Client: The target is Biofilm growth-associated repressor: MVNEMRDDTRPHMTREDMEKRANEVANLLKTLSHPVRLMLVCTLVEGEFSVGELEQQIGIGQPTLSQQLGVLRESGIVETRRNIKQIFYRLTEAKAAQLVNALYTIFCAQEKQA

The starting antibody Fv is: VH: QVQLQQSGPRLVRPSQTLSLTCAISGDSISDDLNFWSWIRQSPSRGLEWLGRTFLYLLGRNDYAVSVKSRITVNPDTSRNQFTLQLNSVTPEDTALYYCARSNFFPRDNTFDYWGQGTLVTVSS VL: QSALTQPASVSGSPGQSITISCTGTSSDGGDLRYVSWYQQHPDKAPKVLLYDDSERPSGVSSRFSGSKSGNTASLTISGLQAEDQADYHCSSRVSGLVAVFGGGTKLTVL

Predicted complex (target, then binder):
């Protein structure tokens, strides 16, 4: 039967809306739960990069780099574009960039600039 | 509606610093997917992207190689504006200066809002 | 020097179609990335017409279309109208730079 939870609070979401949101967040966190994938998302917010450019920026070589880009692509966080010579990656999911930015602020803002 | 309003002096002497300000309304400089650029235009060189600032990962700047040693672009989140400083100017820096916005989505090189332009003359 | 080459001027009569080219040099990555096109009327700031080679922002007429093949991008204006008389600029992302612009093309409507 329908639960009788405190349904008078504001703002609030239905139980179904909360579960949908929680699943979205959990899936995104699962996709980002790898050091290389976190570094890739941080880098890709700055624009589009070829595999060679990412290798230079991050310092991670093959085959690991391509494997982790593949995970991001399969999850819909990045897309590819191809020219005659190269394959380029860019972010397609703003929530991934925003989440990584929030995490960066939490863990990397310990030195407060003057 | 997003509007970019520029201000700053129109005459600068050689070797001095050119300083311009771009005030933002209808949007926030603190949006971490917005990019805030300076672009200039002259008859001899056309449009030329100079540099940008954005607040992702606690602030980033990118500068064109041609001016990298002389340029600074600074955000001012409390006033919702950003500035251009170009040091050691010469007459070759005479141009119409624009500020412009882009957003990562769709692309960080798509400038969808522009300031009104400020003609800066560098002359002794 | 401009890394993107555009013709200095083009002209056409009302109702015609015209095409403006934008060609990159091999030294600047050879291949253009995410080409944008801007229209600029006299004494006005540029206005974006196309991005991502061929995408139109909301409010831009479908008379404007774009394409890219290899190192050359093209802006096509169909059904030319008097108000299309303006300067047109292409831009591209190149290796290590957010944007590089072409030298601009003055379109005259006869």
């Amino acid at each position: 039967m329908v639960n009788e939870m405190r349904d008078d609070t504001r703002p609030h979401m239905t139980r179904e809306d909360m579960e949908k949101r929680a699943n979205e967040v959990a899936n995104l966190l699962k996709t980002l739960s790898h050091p290389v994938r976190l570094m890739l998302v941080c880098t890709l917010v700055e624009g589009e990069f070829s595999v060679g450019e990412l290798e230079q920026q991050i310092g991670i070589g093959q085959p690991t780099l391509s494997q982790q880009l593949g995970v991001l692509r399969e999850s819909g966080i990045v897309e590819t574009r191809r020219n005659i010579k190269q394959i380029f990656y860019r972010l397609t999911e703003a929530k991934a960039a925003q989440l990584v930015n929030a995490l960066y602020t939490i863990f990397c803002a310990q030195e407060k600039q003057a | 509606q997003v509007q970019l309003q520029q201000s700053g002096p129109r005459l600068v002497r050689p070797s001095q610093t050119l300083s311009l300000t771009c005030a933002i309304s209808g949007d926030s400089i603190s949006d971490d997917l917005n990019f805030w650029s300076w672009i200039r235009q002259s008859p001899s060189r056309g449009l030329e992207w100079l540099g940008r600032t954005f607040l992702y990962l606690l602030g980033r700047n990118d500068y064109a190689v041609s001016v990298k040693s002389r340029i600074t672009v600074n955000p001012d989140t409390s006033r919702n504006q950003f500035t251009l400083q170009l040091n050691s100017v010469t007459p070759e820096d005479t141009a119409l200066y624009y500020c412009a916005r882009s957003n990562f989505f769709p692309r960080d090189n798509t400038f969808d809002y522009w300031g009104q332009g400020t003609l800066v003359t560098v002359s002794s | 020097q401009s890394a993107l080459t555009q013709p200095a001027s083009v002209s056409g009569s009302p109702g015609q179609s015209i095409t403006i080219s934008c060609t990159g040099t091999s030294s600047d990555g050879g291949d253009l990335r995410y080409v944008s096109w801007y229209q600029q009327h006299p004494d006005k700031a540029p206005k974006v017409l196309l991005y991502d080679d061929s995408e139109r922002p909301s409010g831009v007429s479908s008379r404007f279309s774009g394409s890219k093949s290899g190192n050359t991008a093209s802006l096509t204006i169909s059904g030319l109208q008097a108000e299309d008389q303006a300067d047109y600029h292409c831009s591209s992302r190149v290796s290590g730079l957010v944007a590089v612009f072409g030298g601009g093309t003055k379109l005259t409507v006869l």

Consultant: Every structure and binding outcome here is a computed prediction, not a measurement.

Client: Numbering sequentially along each chain, the first round pairs VH R60Y with VH R107Q. What happens?

Consultant: VH R60 forms a salt bridge with target E46, while VH R107 lies against the similarly charged target R90. The pair ranks far lower than the start, which remains the incumbent. No reliable pose emerges. Losing the salt bridge may matter, but this round cannot separate the replacements.

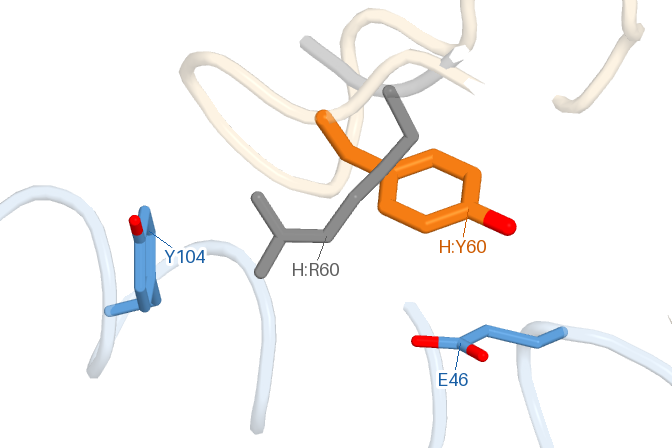
VH R60Y near target E46 and Y104, with the old side chain gray, the new one orange and target residues blue. Each close-up shows one of several predicted models, with close polar atoms joined by dashes; the description keeps to bonds found in a majority of the models.

Client: What about VH L57P with VL S95Y?

Consultant: VH L57 rests against target C42 and Y104, and its backbone hydrogen-bonds to target N101. VL S95 hydrogen-bonds to target E53. Together the replacements are predicted to be very harmful, and the binder's placement is uncertain. Proline might disturb the backbone bond, or tyrosine might crowd its surroundings.

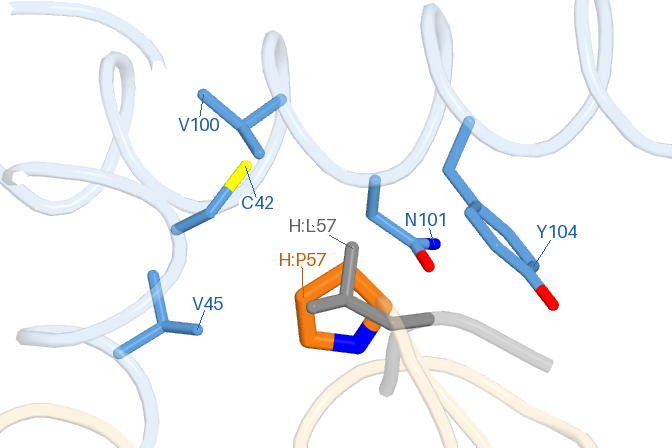
VH L57P with target C42, V45, N101 and Y104.

Client: And VH R60I alone?

Consultant: This replaces the arginine paired with target E46, and the variant ranks far lower. There is no dependable pose to inspect, but isoleucine is shorter and uncharged, so the missing salt bridge is a likely cause.

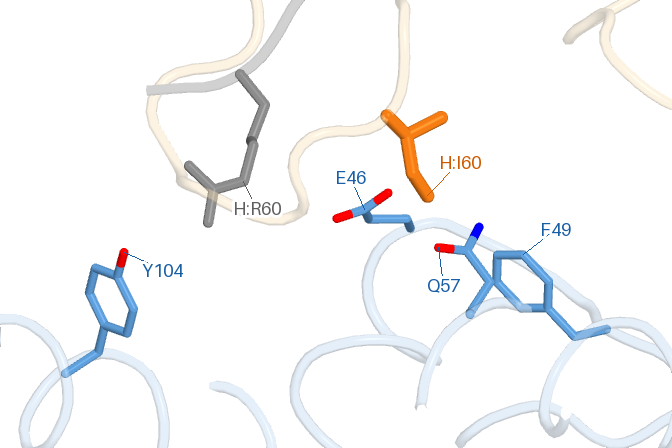
VH R60I laid onto the incumbent's pose, near target E46, F49, Q57 and Y104.

Client: How does VH F35I fare?

Consultant: VH F35, in CDR-H1, only grazes target V45. The variant is expected to be a much weaker binder and cannot be placed with confidence. So marginal a contact does not explain that; perhaps the ring supports the neighbouring binder loops.

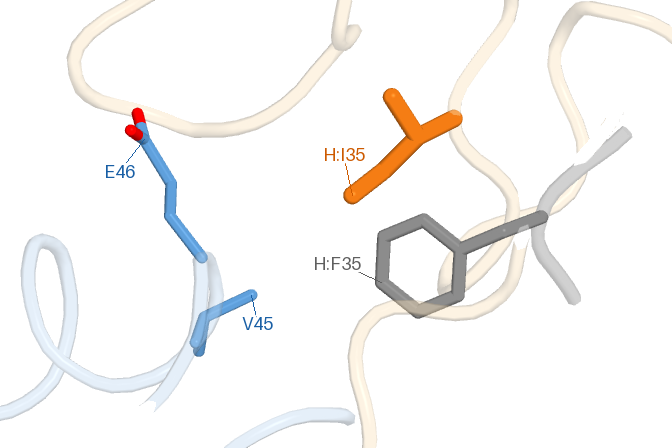
VH F35I beside target V45 and E46.

Client: What do VL Y34P and VL S95P do together?

Consultant: VL Y34, in CDR-L1, hydrogen-bonds to target E48 and lies against both it and target R81. VL S95, in CDR-L3, hydrogen-bonds to target E53. The pair ranks higher, so both replacements enter the incumbent. VL P34 still touches target E48 and R81, while VL P95 has no consistent target contact. Both hydrogen bonds disappear, so the contacts do not explain the gain. Proline may stiffen the loops in a suitable shape, though neither replacement can be credited alone.

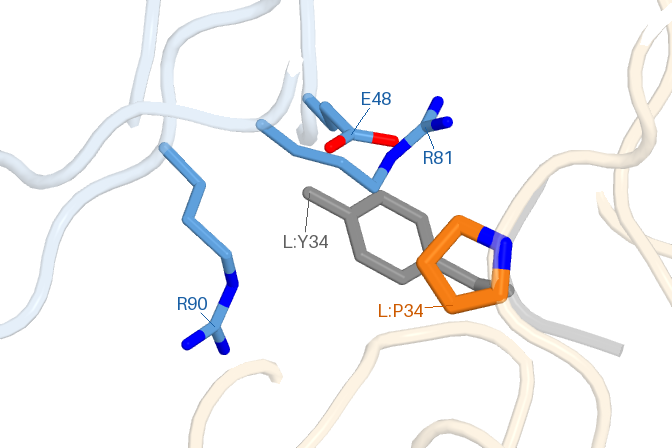
VL Y34P with target E48, R81 and R90.

Client: What follows from VH Y56M?

Consultant: In the incumbent, this CDR-H2 tyrosine sits against target V45 and N101. The modelled interaction gets stronger, and the replacement is carried forward. VH M56 keeps those neighbours and also reaches target A97. A flexible, nonpolar chain probably fits this helical surface better than a rigid ring.

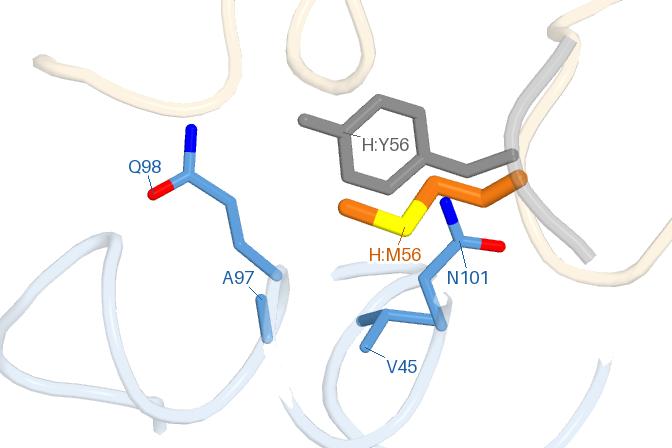
VH Y56M among target V45, A97, Q98 and N101.

Client: And VH L58Q, in the same loop?

Consultant: VH L58 covers Y104, T105, C108 and A109 along a target helix. The replacement is predicted to be harmful, so leucine stays. VH Q58 still touches target Y104 and A109 and hydrogen-bonds to target T105, but loses target C108. The new bond apparently does not repay the loss of hydrophobic coverage.

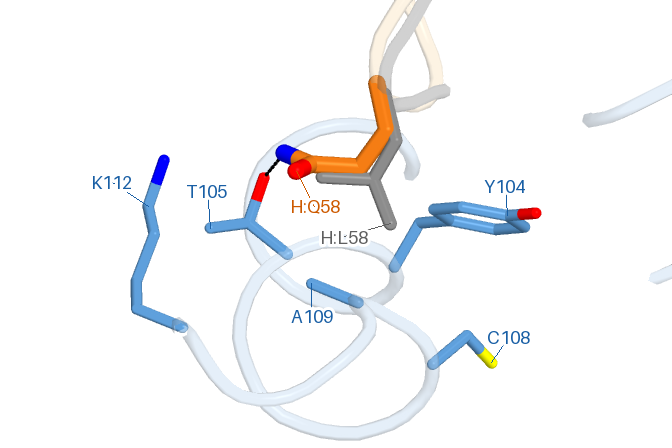
VH L58Q alongside target Y104, T105, C108 and A109.

Client: What does VH R107W do?

Consultant: In the incumbent, this CDR-H3 arginine forms a salt bridge with target E48, despite the nearby positive charges of target R81 and R90. The modelled interaction gets much weaker. Tryptophan finds no lasting contact with the target, which suggests that the salt bridge is worth more than any relief from repulsion.

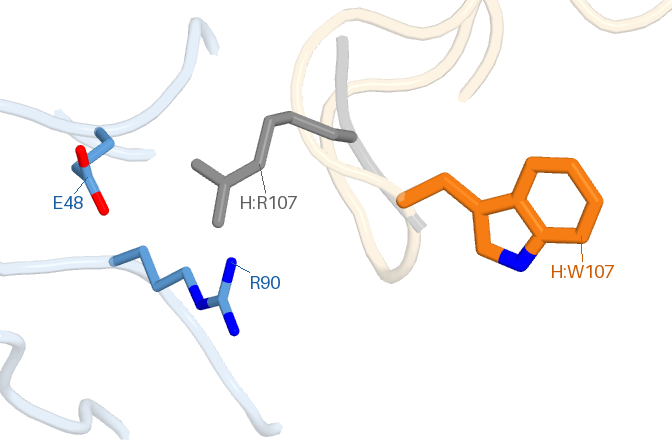
VH R107W near target E48 and R90.

Client: How about its neighbour, with VH D108Y?

Consultant: VH D108 only brushes target E46, G47 and E48. The variant ranks lower. The tyrosine lies against target G47 and R90 and hydrogen-bonds to the backbone of target L91, while VL D52 gains a salt bridge with target R90. However, VH F104 loses its contacts with target V45 and G47 and its backbone bond to target R90. The gains seem to come at the cost of unseating another part of CDR-H3.

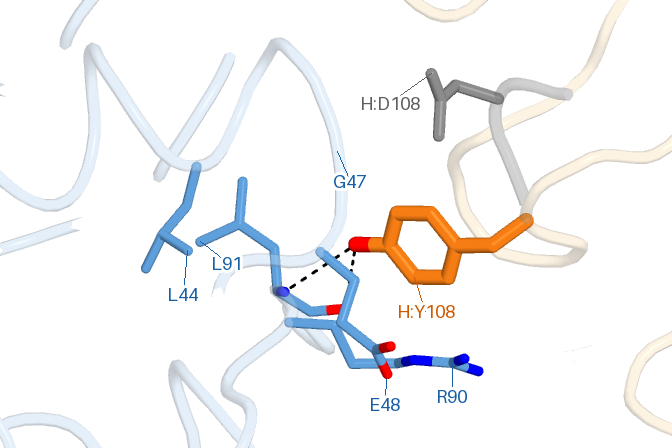
VH D108Y, with the old binder laid onto the new pose, near target G47, E48, R90 and L91.

Client: And VH D108N?

Consultant: The same aspartate, at the fringe of target E46, G47 and E48, becomes a neutral residue of similar size. This variant is expected to be a weaker binder, so aspartate stays. VH N108 just skims target G47, and VL D52 again pairs with target R90. VH F104 loses target G47 and its backbone bond to target R90, and VH R107 loses its bridge to target E48. Since both replacements disturb VH F104, aspartate may help organize the loop.

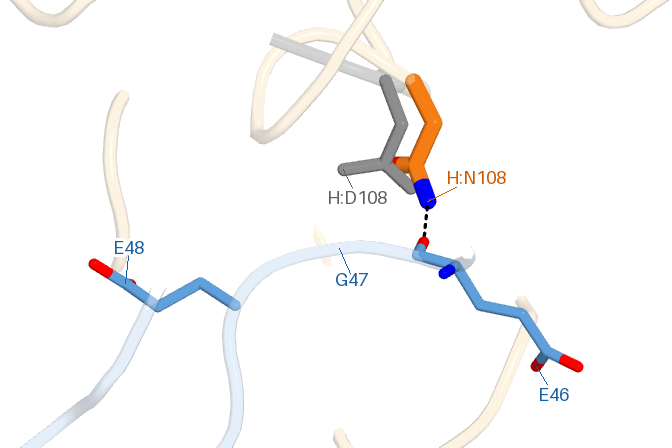
VH D108N beside target E46, G47 and E48.

Client: What happens with VH R60F?

Consultant: In the incumbent, this CDR-H2 arginine pairs with target E46 and also hydrogen-bonds to target Y104. The replacement is predicted to be very harmful. Phenylalanine rests against target E46 but makes neither polar interaction, so bulk alone appears insufficient.

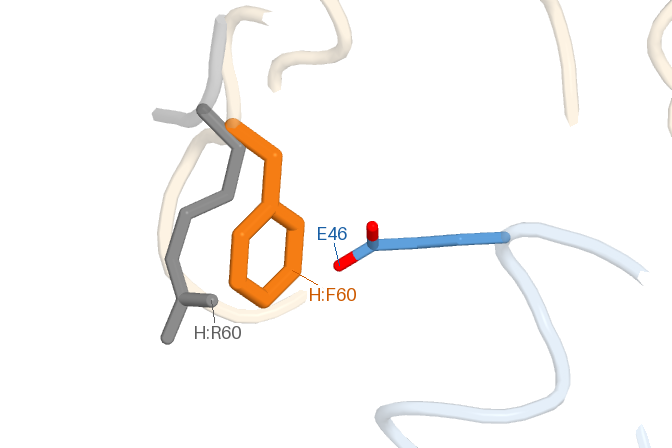
VH R60F at target E46, with the old binder laid onto the new pose.

Client: And VH R60N?

Consultant: A short polar amide replaces the arginine that holds target E46 and Y104. The variant ranks far lower. VH N60 scarcely reaches target E46, and contacts shift elsewhere. VH R52 loses its bond to the target E46 backbone, VH M56 loses target A97, and VH L58 loses target Y104. Meanwhile VH D32, L33 and F104 gain packing against target N101, Q98 and A97, respectively. All the replacements tried at VH R60 fit a need for both reach and positive charge.

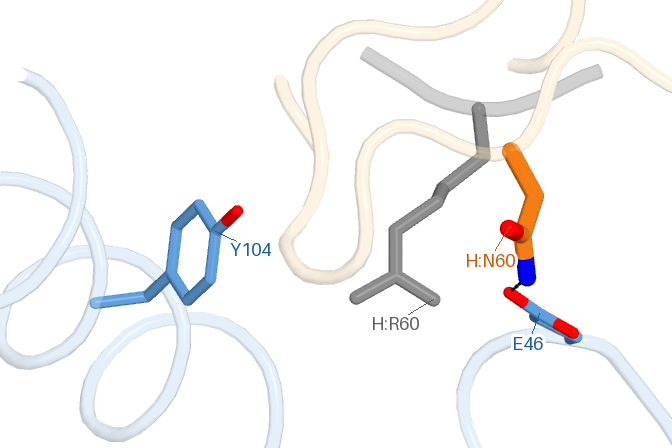
VH R60N near target E46 and Y104.

Client: What about VH D32Y with VL R33T?

Consultant: VH D32, in CDR-H1, hydrogen-bonds to target N101. VL R33, in CDR-L1, forms a salt bridge with target E53 and leans on target F88. The modelled interaction gets much weaker, and neither replacement is kept. VH Y32 touches target N101 without the hydrogen bond, and VL T33 touches target R81 instead of the arginine's partners. VH F104 also loses target G47 and its backbone bond to target R90. The lost polar contacts probably contribute, but each replacement's share is unknown.

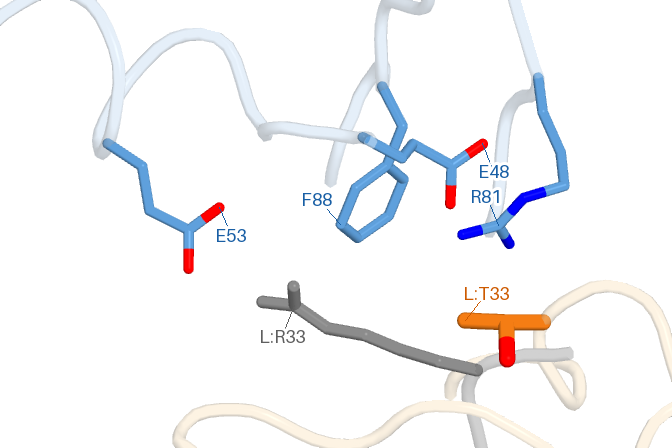
VL R33T with target E48, E53, R81 and F88.

Client: How does VH F104Y fare?

Consultant: VH F104, in CDR-H3, nestles against target V45, G47 and L91, with a backbone hydrogen bond to target R90. The replacement is predicted to be helpful and joins the incumbent. VH Y104 keeps those contacts, also touches target L44, and hydrogen-bonds to the backbone of target L44, G47 and L91. The added hydroxyl likely satisfies backbone groups there while the ring preserves the packing.

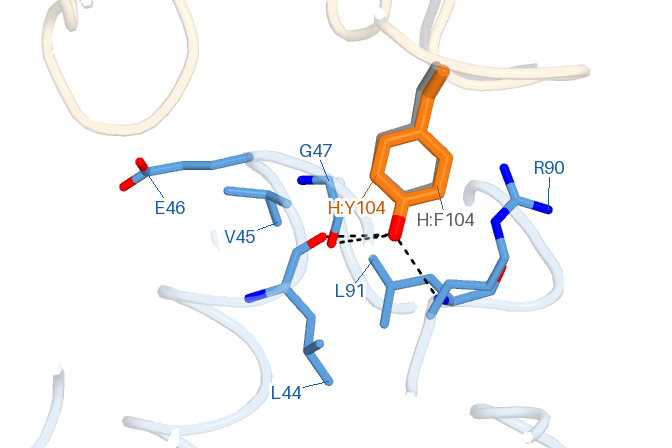
VH F104Y among target L44, V45, G47, R90 and L91.

Client: Which design ranks highest overall?

Consultant: The one carrying VH Y56M, VH F104Y, VL Y34P and VL S95P, which ranks far higher than the start and has a confidently predicted interface: VH: QVQLQQSGPRLVRPSQTLSLTCAISGDSISDDLNFWSWIRQSPSRGLEWLGRTFLMLLGRNDYAVSVKSRITVNPDTSRNQFTLQLNSVTPEDTALYYCARSNYFPRDNTFDYWGQGTLVTVSS VL: QSALTQPASVSGSPGQSITISCTGTSSDGGDLRPVSWYQQHPDKAPKVLLYDDSERPSGVSSRFSGSKSGNTASLTISGLQAEDQADYHCSSRVPGLVAVFGGGTKLTVL

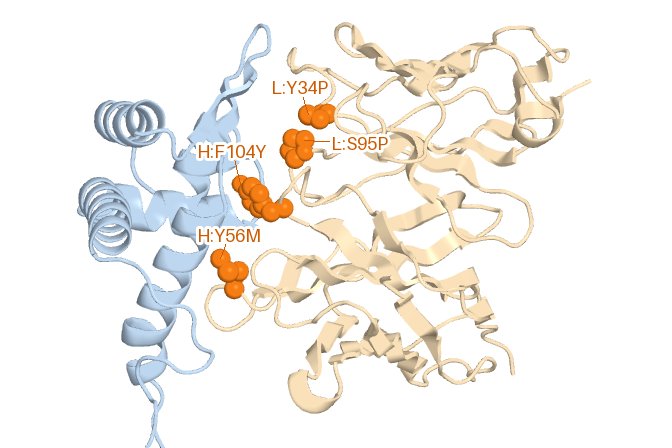
The whole final complex, with the target pale blue, the binder pale orange and side chains that differ from the start as orange spheres.

Client: So what does this target want from a binder?

Consultant: The predictions favor arginines facing its acidic residues: VH R60 at target E46, VH R107 at target E48 and, less certainly, VL R33 at target E53. Against its helices they favor nonpolar side chains, namely VH M56, L57 and L58. At VH position 104 they favor tyrosine, which both packs and bonds to the target backbone, with VH F105 alongside covering target L91 through A94. The prolines at VL positions 34 and 95 are supported only as a pair.

They argue against removing those arginines, trading the hydrophobic coverage of VH L58 for a hydrogen bond, or adding contacts that unseat VH position 104. They also favor keeping VH F35 and D108, which appear to matter more than their sparse target contacts suggest.